# Nanobody mutations at the FabG interface

The target was 3-oxoacyl-[acyl-carrier-protein] reductase FabG from Actinomycetes.

Target sequence: MGGFDRHADGLDILVNNAAIGNSRPIEEIDEEEHDRLFAVNVKAPFFLVKHGMTRLRDDGRVINISSGLARTAAMPHNMAYAMTKAALDVFSRDLSKVLGPRGITVNSVAPGLTTTDNTAAFLSTEAGRAMAEGISALGRVGAVDDIADVVAFLASDESRWVTGSWVDATGGSLT

Starting nanobody, numbered sequentially like the target: EVQLVESGGGLVQAGGSLRLSCVASGINLGNYPMAWYRQPPGNERDWVATIMGIHVTYADSVKGRFTVSRDNAKNTLYLQMNSLEPEDTATYYCWDFSYKIWGQGTLVTVSS

In silico complex, binder last:
């Protein structure tokens, strides 16, 4: 048992959160849109980690923002986007074995339906509340802070035994 | 330019069925949230059902009798209404949450 626990200010933390989405049926997505989704959501995080892993300190953290859509067919017109998030989840799992000897944990965080500026109007209606209550086991839609707090936990010393994991932050929407 | 057009309304006796259609133009329905609302004569619009992706939720008053579906190839939202009751009499509207637009409505009259 060391003399004291370290906090996030002594660790290098890498969060891959930049992503673009799509909502097109398979017959309408063209190669350019497909390739752009993969370039932003898969290729960029891969090479950011590759080029950053020598600068990442031992006992550091890699956190990849995935999506509940990687594990459900509830939104089939988001298929190409969901595929990119599933690819990122495989990357998290395998990378955890590569970086584990350095004490670095690697995890995916999977948000579900979350209140944002773009969804707030819908979620404030009777219709939107009924939908959120039906999808989430917790009976509400997630807030940005619900996700941010999971990321903060995974960036902290308290999560030192959590690695290679897909962390369901969907409010139980996948059950 | 963006339009929703409801159709399929009419006069039906209690216990009967109707299928309403809402055809979209100028937009692609996709996974976006859409809803059916109804306005009984002399009353406010009431929420009936919402669809988002494959998820559908219903007002308690219509559960088990109404079914929502979406045909994205035809860019059309459907409301199948079974076991109709006189209190289902209303003008029915579809609503798009993204563009915040209503259709013109289609009148359903259920006679006792």
């Amino acid at each position: 048992m060391g003399g004291f626990d370290r906090h996030a200010d002594g660790l290098d933390i890498l969060v891959n959160n930049a992503a673009i989405g799509n909502s097109r049926p398979i017959e309408e997505i063209d190669e350019e849109e497909h390739d752009r989704l993969f370039a932003v959501n898969v290729k960029a995080p891969f090479f950011l980690v590759k080029h950053g892993m020598t600068r990442l300190r031992d006992d550091g953290r890699v956190i990849n923002i995935s999506s509940g859509l990687a594990r459900t067919a509830a939104m089939p017109h988001n298929m190409a986007y969901a595929m990119t998030k599933a690819a990122l989840d495989v990357f998290s799992r395998d990378l955890s074995k590569v970086l584990g000897p350095r004490g670095i944990t690697v995890n995916s965080v999977a948000p579900g339906l979350t209140t944002t500026d773009n969804t707030a109007a819908f979620l404030s209606t009777e219709a939107g509340r009924a939908m959120a209550e039906g999808i989430s086991a917790l009976g509400r839609v997630g807030a940005v802070d619900d996700i941010a707090d999971v990321v903060a936990f995974l960036a902290s010393d308290e999560s030192r035994w959590v690695t290679g994991s897909w962390v369901d932050a969907t409010g139980g929407s996948l059950t | 330019e963006v339009q929703l057009v409801e159709s399929g309304g009419g006069l039906v006796q209690a216990g009967g069925s109707l299928r309403l259609s809402c055809v979209a133009s100028g937009i692609n329905l996709g996974n976006y949230p859409m809803a059916w609302y109804r306005q009984p004569p002399g009353n406010e619009r009431d929420w009936v059902a919402t669809i988002m992706g494959i998820h559908v939720t219903y007002a308690d008053s219509v559960k088990g009798r109404f079914t929502v579906s979406r045909d994205n190839a035809k860019n059309t939202l459907y409301l199948q209404m079974n076991s109709l009751e006189p209190e289902d009499t209303a003008t029915y509207y579809c609503w798009d949450f993204s563009y915040k637009i209503w259709g013109q409505g289609t009148l359903v009259t259920v006679s006792s």

All structures and binding effects here were computed, and none was tested by experiment.

## CDR1 and CDR3 contacts

The first candidate combined N31T in CDR1 with F97Q in CDR3. Binder N31 had packed against target M75 and H77 and hydrogen-bonded to N78, while F97 lay against target F122 and A127. It ranked worse than the starting design and had no reliable pose. Either mutation could have been responsible.

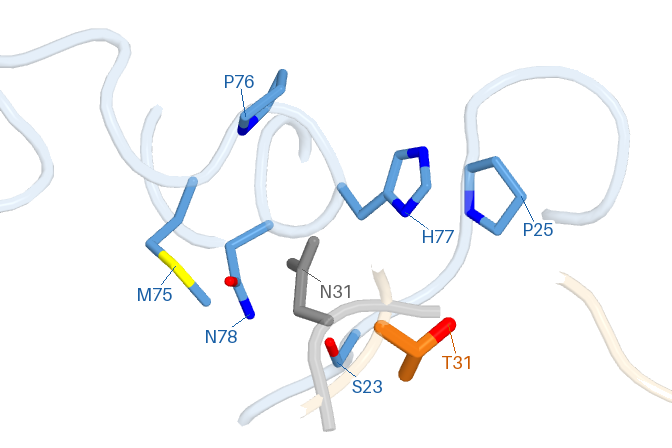
N31T, with the old side chain gray, the new one orange, and target residues including M75, H77 and N78 blue. In every panel, a dashed line is a polar contact in that particular model; the text follows the consensus of the predictions, so the two can differ.

F97L alone replaced the ring touching target F122 and A127 with a branched aliphatic group. This candidate scored far below the starting design, and the model could not place it confidently. Leucine is also hydrophobic, so the site probably needed phenylalanine's size or flat face.

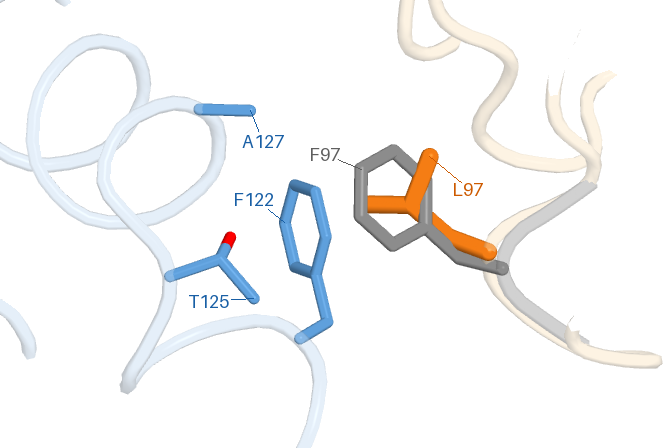
F97L, laid onto the earlier pose beside target F122, T125 and A127.

## Around target A74 and E28

In CDR2, H55Y changed a residue that rested on target A74, M131 and I135. The candidate ranked better and became the working design. Tyrosine kept all three partners, and its larger ring plausibly covered this nonpolar patch more fully. CDR1 also gained contacts: N28 with target P25, Y32 with target S23, and a hydrogen bond from the N31 backbone to target H77.

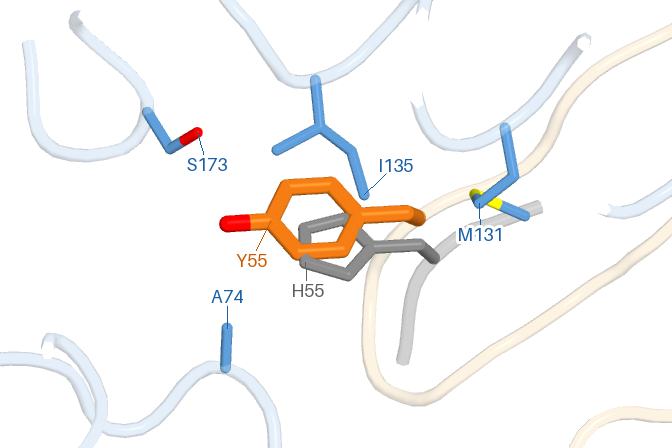
H55Y among target A74, M131, I135 and S173.

N28T and G30L came together in CDR1, where N28 touched target P25 and hydrogen-bonded to E28, and G30 grazed target H77. The candidate scored about level with the working design and was set aside. The pose shifted, with T28 hydrogen-bonding to target E27 and L30 brushing P76. Other gains and losses may have cancelled out: binder Y99 formed a hydrogen bond to target E28, for instance, while binder P33 traded target F122 for H77.

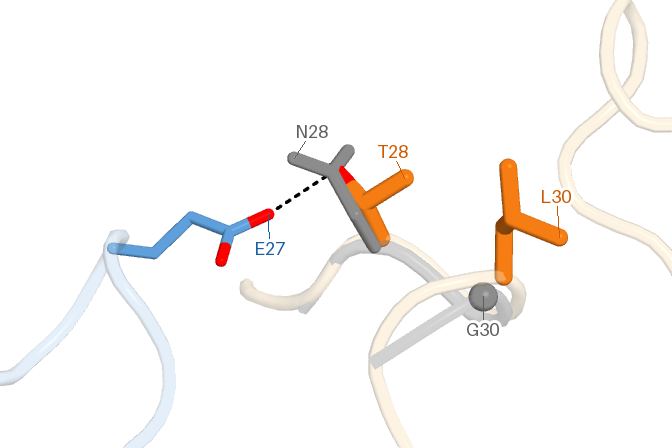
N28T and G30L with target E27, the old binder laid onto the new pose.

## CDR2 near target M75

M52V shortened the CDR2 side chain that packed against target M75, F122 and M131. By the model, this candidate was far less likely to bind than the working design. No dependable pose emerged. Short, branched valine presumably could not span the hydrophobic surface that methionine reached.

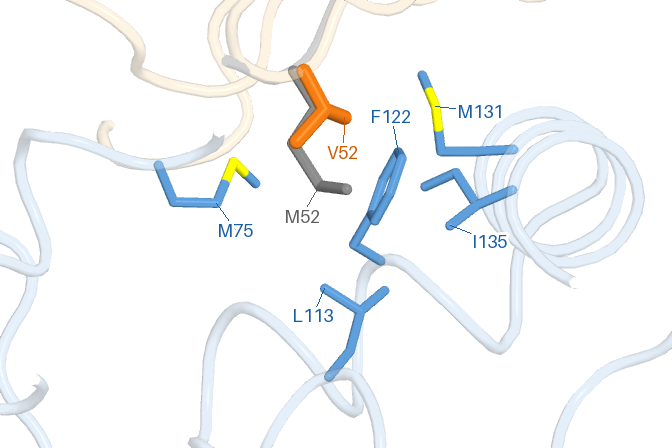
M52V on the earlier pose, near target M75, F122 and M131.

Next door, G53S added a small polar side chain where glycine had only skimmed target A74 and M75. It ranked far worse than the working design, with its placement uncertain. Despite its slight contact, glycine may have allowed a close approach or a backbone turn that serine could not.

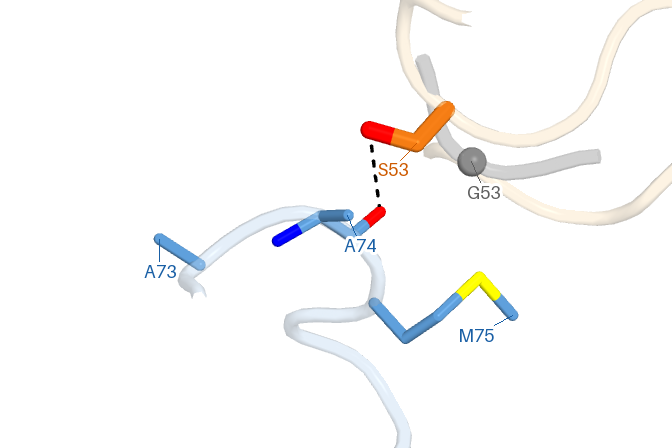
G53S beside target A73, A74 and M75.

The pair M52Y and V56M altered the methionine against target M75, F122 and M131, and a valine that just reached M131. The candidate scored below the working design. Y52 retained the same partners, but M56 made no consistent contact and binder N28 lost target P25. A rigid ring might have fitted less well than flexible methionine, though the two mutations were not separated.

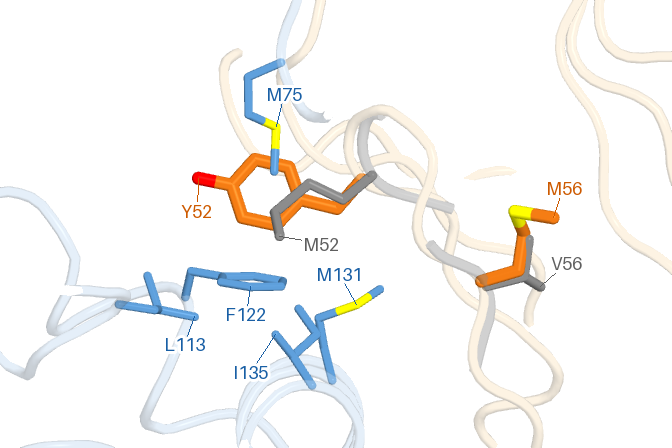
M52Y and V56M, with target M75, F122, M131 and I135.

Y32F removed a CDR1 hydroxyl from a residue that packed on target S23 and hydrogen-bonded to its backbone. Alongside it, G53A added a methyl group near target A74 and M75. The candidate ranked far worse than the working design and gave no trustworthy pose. The missing hydrogen bond could have mattered, but the G53S result suggested that losing glycine might be enough.

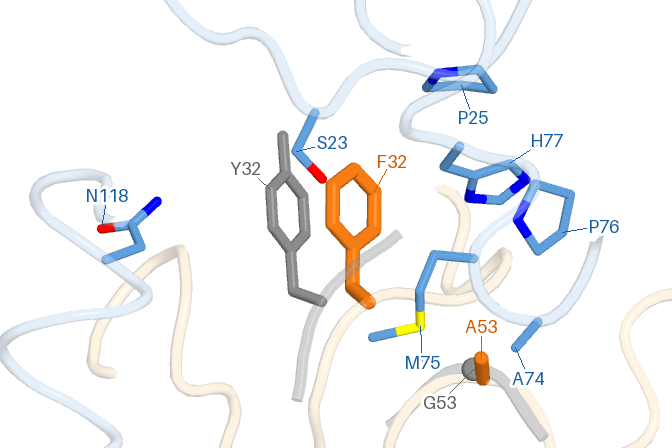
Y32F and G53A on the earlier pose, near target S23, A74 and M75.

## The CDR1 and CDR2 loops

N28I and N31D replaced both CDR1 asparagines. N28 had touched target P25 and hydrogen-bonded to E28; N31 had packed on target H77 and bonded to it through its own backbone. This candidate was more likely to bind, by the model, and became the working design. I28 packed against target E28, while D31 touched target M75 and H77 and hydrogen-bonded to the H77 backbone. Binder Y32 and M52 lost their packing on target S23 and F122, respectively. Aspartate is a good acceptor for a backbone NH, which may have helped, but neither mutation could be credited alone.

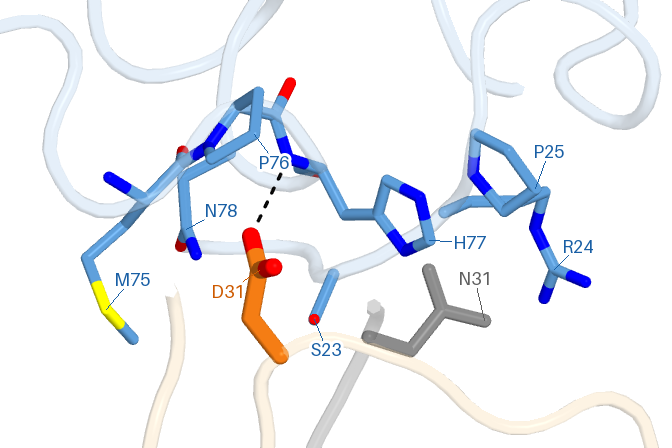
N31D near target M75, P76, H77 and N78.

L29N and G30S made two CDR1 positions polar, both previously at the fringe of target H77. The ranking was essentially unchanged, so the working design stayed. N29 packed on target S23 and hydrogen-bonded to its side chain and backbone, and S30 bonded to target H77. Packing on target E28 passed from binder I28 to I27. The new hydrogen bonds perhaps only repaid the cost of displacing water.

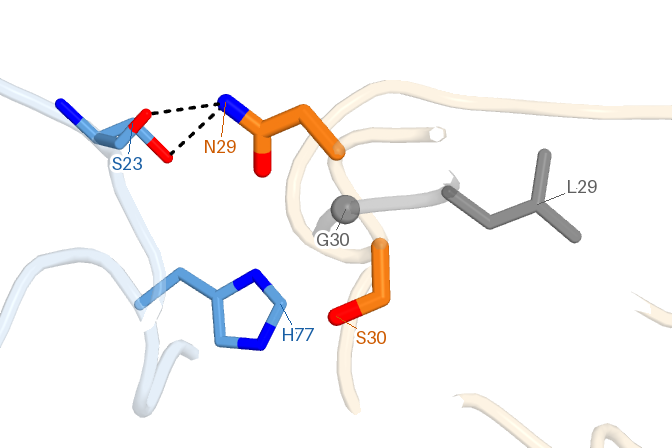
L29N and G30S with target S23 and H77.

G53L put a bulky hydrophobic group on the CDR2 position that lightly touched target A74 and M75. It scored far below the working design, and its pose was unresolved. With serine, alanine and leucine all appearing in much poorer candidates, a need for glycine's small size or backbone freedom seemed likely.

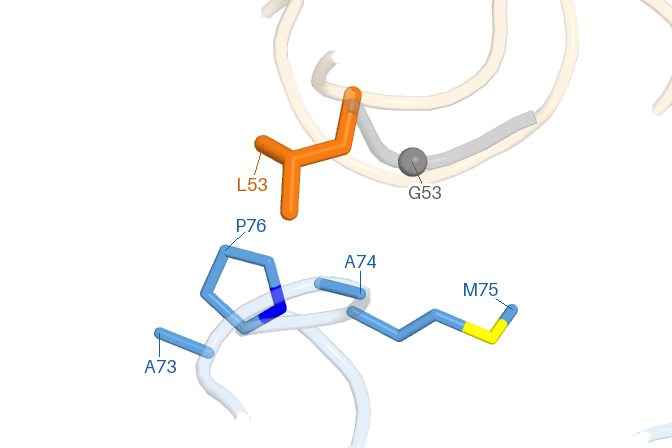
G53L next to target A73, A74, M75 and P76.

G30H introduced a ring at the CDR1 glycine that grazed target H77. The model found it about as likely to bind as the working design, and it was not kept. Histidine likewise only brushed H77, though the binder's D31 backbone gained a hydrogen bond to that residue. Position 30 apparently had room to spare.

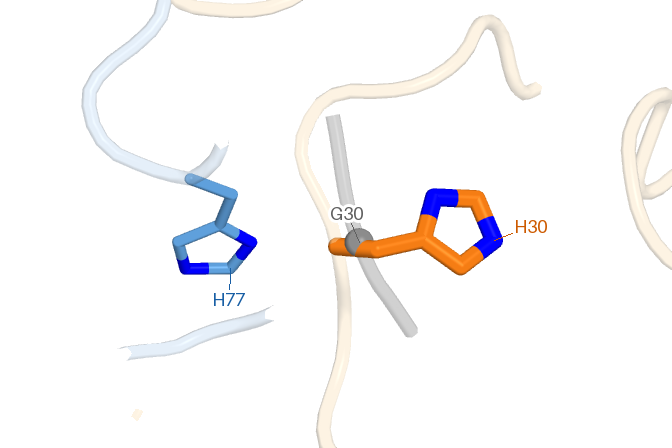
G30H beside target H77.

D31N and Y55H restored two starting residues. D31 had contacted target M75 and H77, bonding to the latter's backbone, and Y55 had covered target A74, M131 and I135. The candidate ranked far worse than the working design and could not be placed with confidence. Only N28I remained from the earlier changes, so that mutation appeared insufficient without D31, Y55 or both.

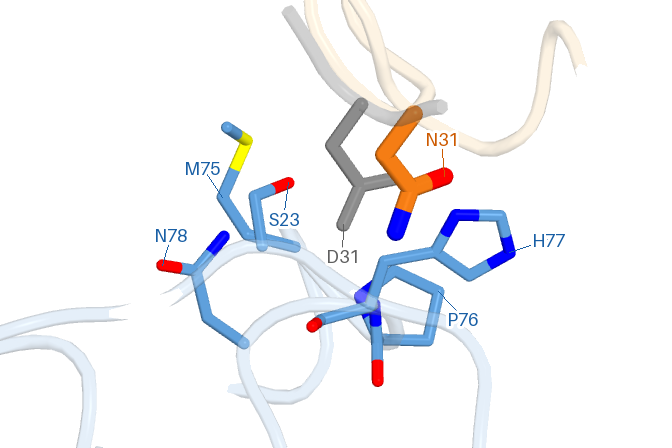
D31N on the earlier pose, near target M75, H77 and N78.

G30T placed a small, branched side chain at the glycine bordering target H77. It scored above the working design and took its place. T30 packed against target S23, and the binder's D31 backbone gained a hydrogen bond to target H77. That bond had also appeared with G30H without benefit, so threonine's own packing, or a steadier loop, was the likelier explanation.

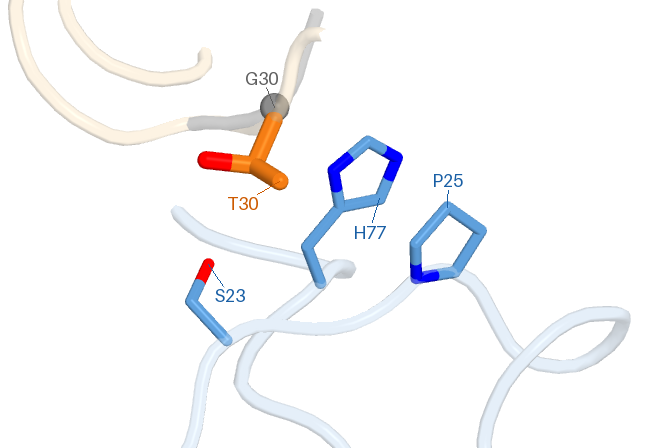
G30T among target S23, P25 and H77.

Y55Q and F97V removed two aromatic rings, one against target A74, M131 and I135 and the other against target F122 and A127. By the model, binding was far less likely than for the working design, which was retained. Q55 touched only A74, and V97 only F122. The binder also lost T50's packing on target F122 and the D31 backbone bond to target H77. Reduced hydrophobic coverage was a plausible cause, though neither mutation's share was isolated.

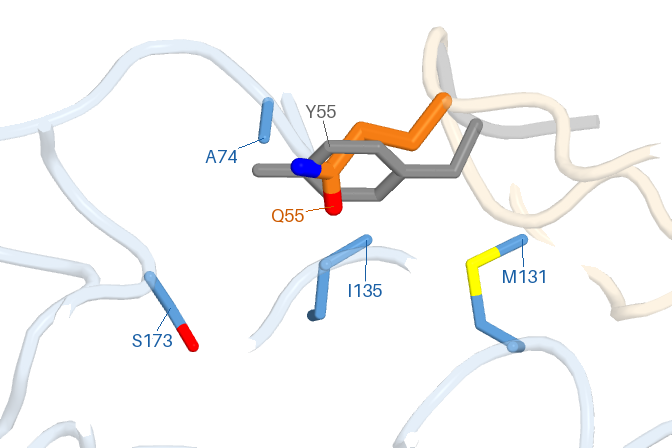
Y55Q with target A74, M131, I135 and S173.

## The interface as a whole

The best design carried N28I, G30T, N31D and H55Y. It ranked far better than the start, and its predicted interface was moderately confident.

Its sequence: EVQLVESGGGLVQAGGSLRLSCVASGIILTDYPMAWYRQPPGNERDWVATIMGIYVTYADSVKGRFTVSRDNAKNTLYLQMNSLEPEDTATYYCWDFSYKIWGQGTLVTVSS

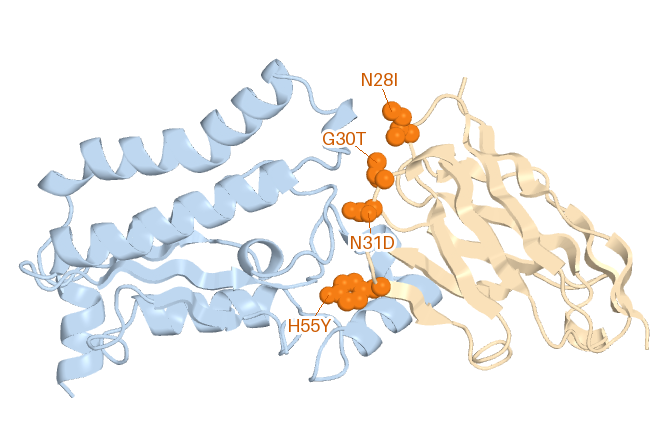
The final complex, with the target pale blue, the binder pale orange and the mutated side chains as orange spheres.

The predictions favored large hydrophobic side chains over the target's nonpolar surface: binder F97 on target F122 and A127, M52 on target M75 and M131, and Y55 on target A74, M131 and I135. Binder P33, W47, T50 and T57 added packing along target F122 to M131, and I54 made a backbone-to-backbone hydrogen bond with target A74, though none of these was varied.

In CDR1, the model preferred a compact threonine at position 30 against target S23, and the pairing of I28, against target P25 and E28, with D31, hydrogen-bonded to target H77. Extra hydrogen bonds did not by themselves raise the ranking. The changes to avoid, on these predictions, were shrinking the side chains at binder positions 52 and 97, giving up the tyrosine at 55, and adding any side chain at G53.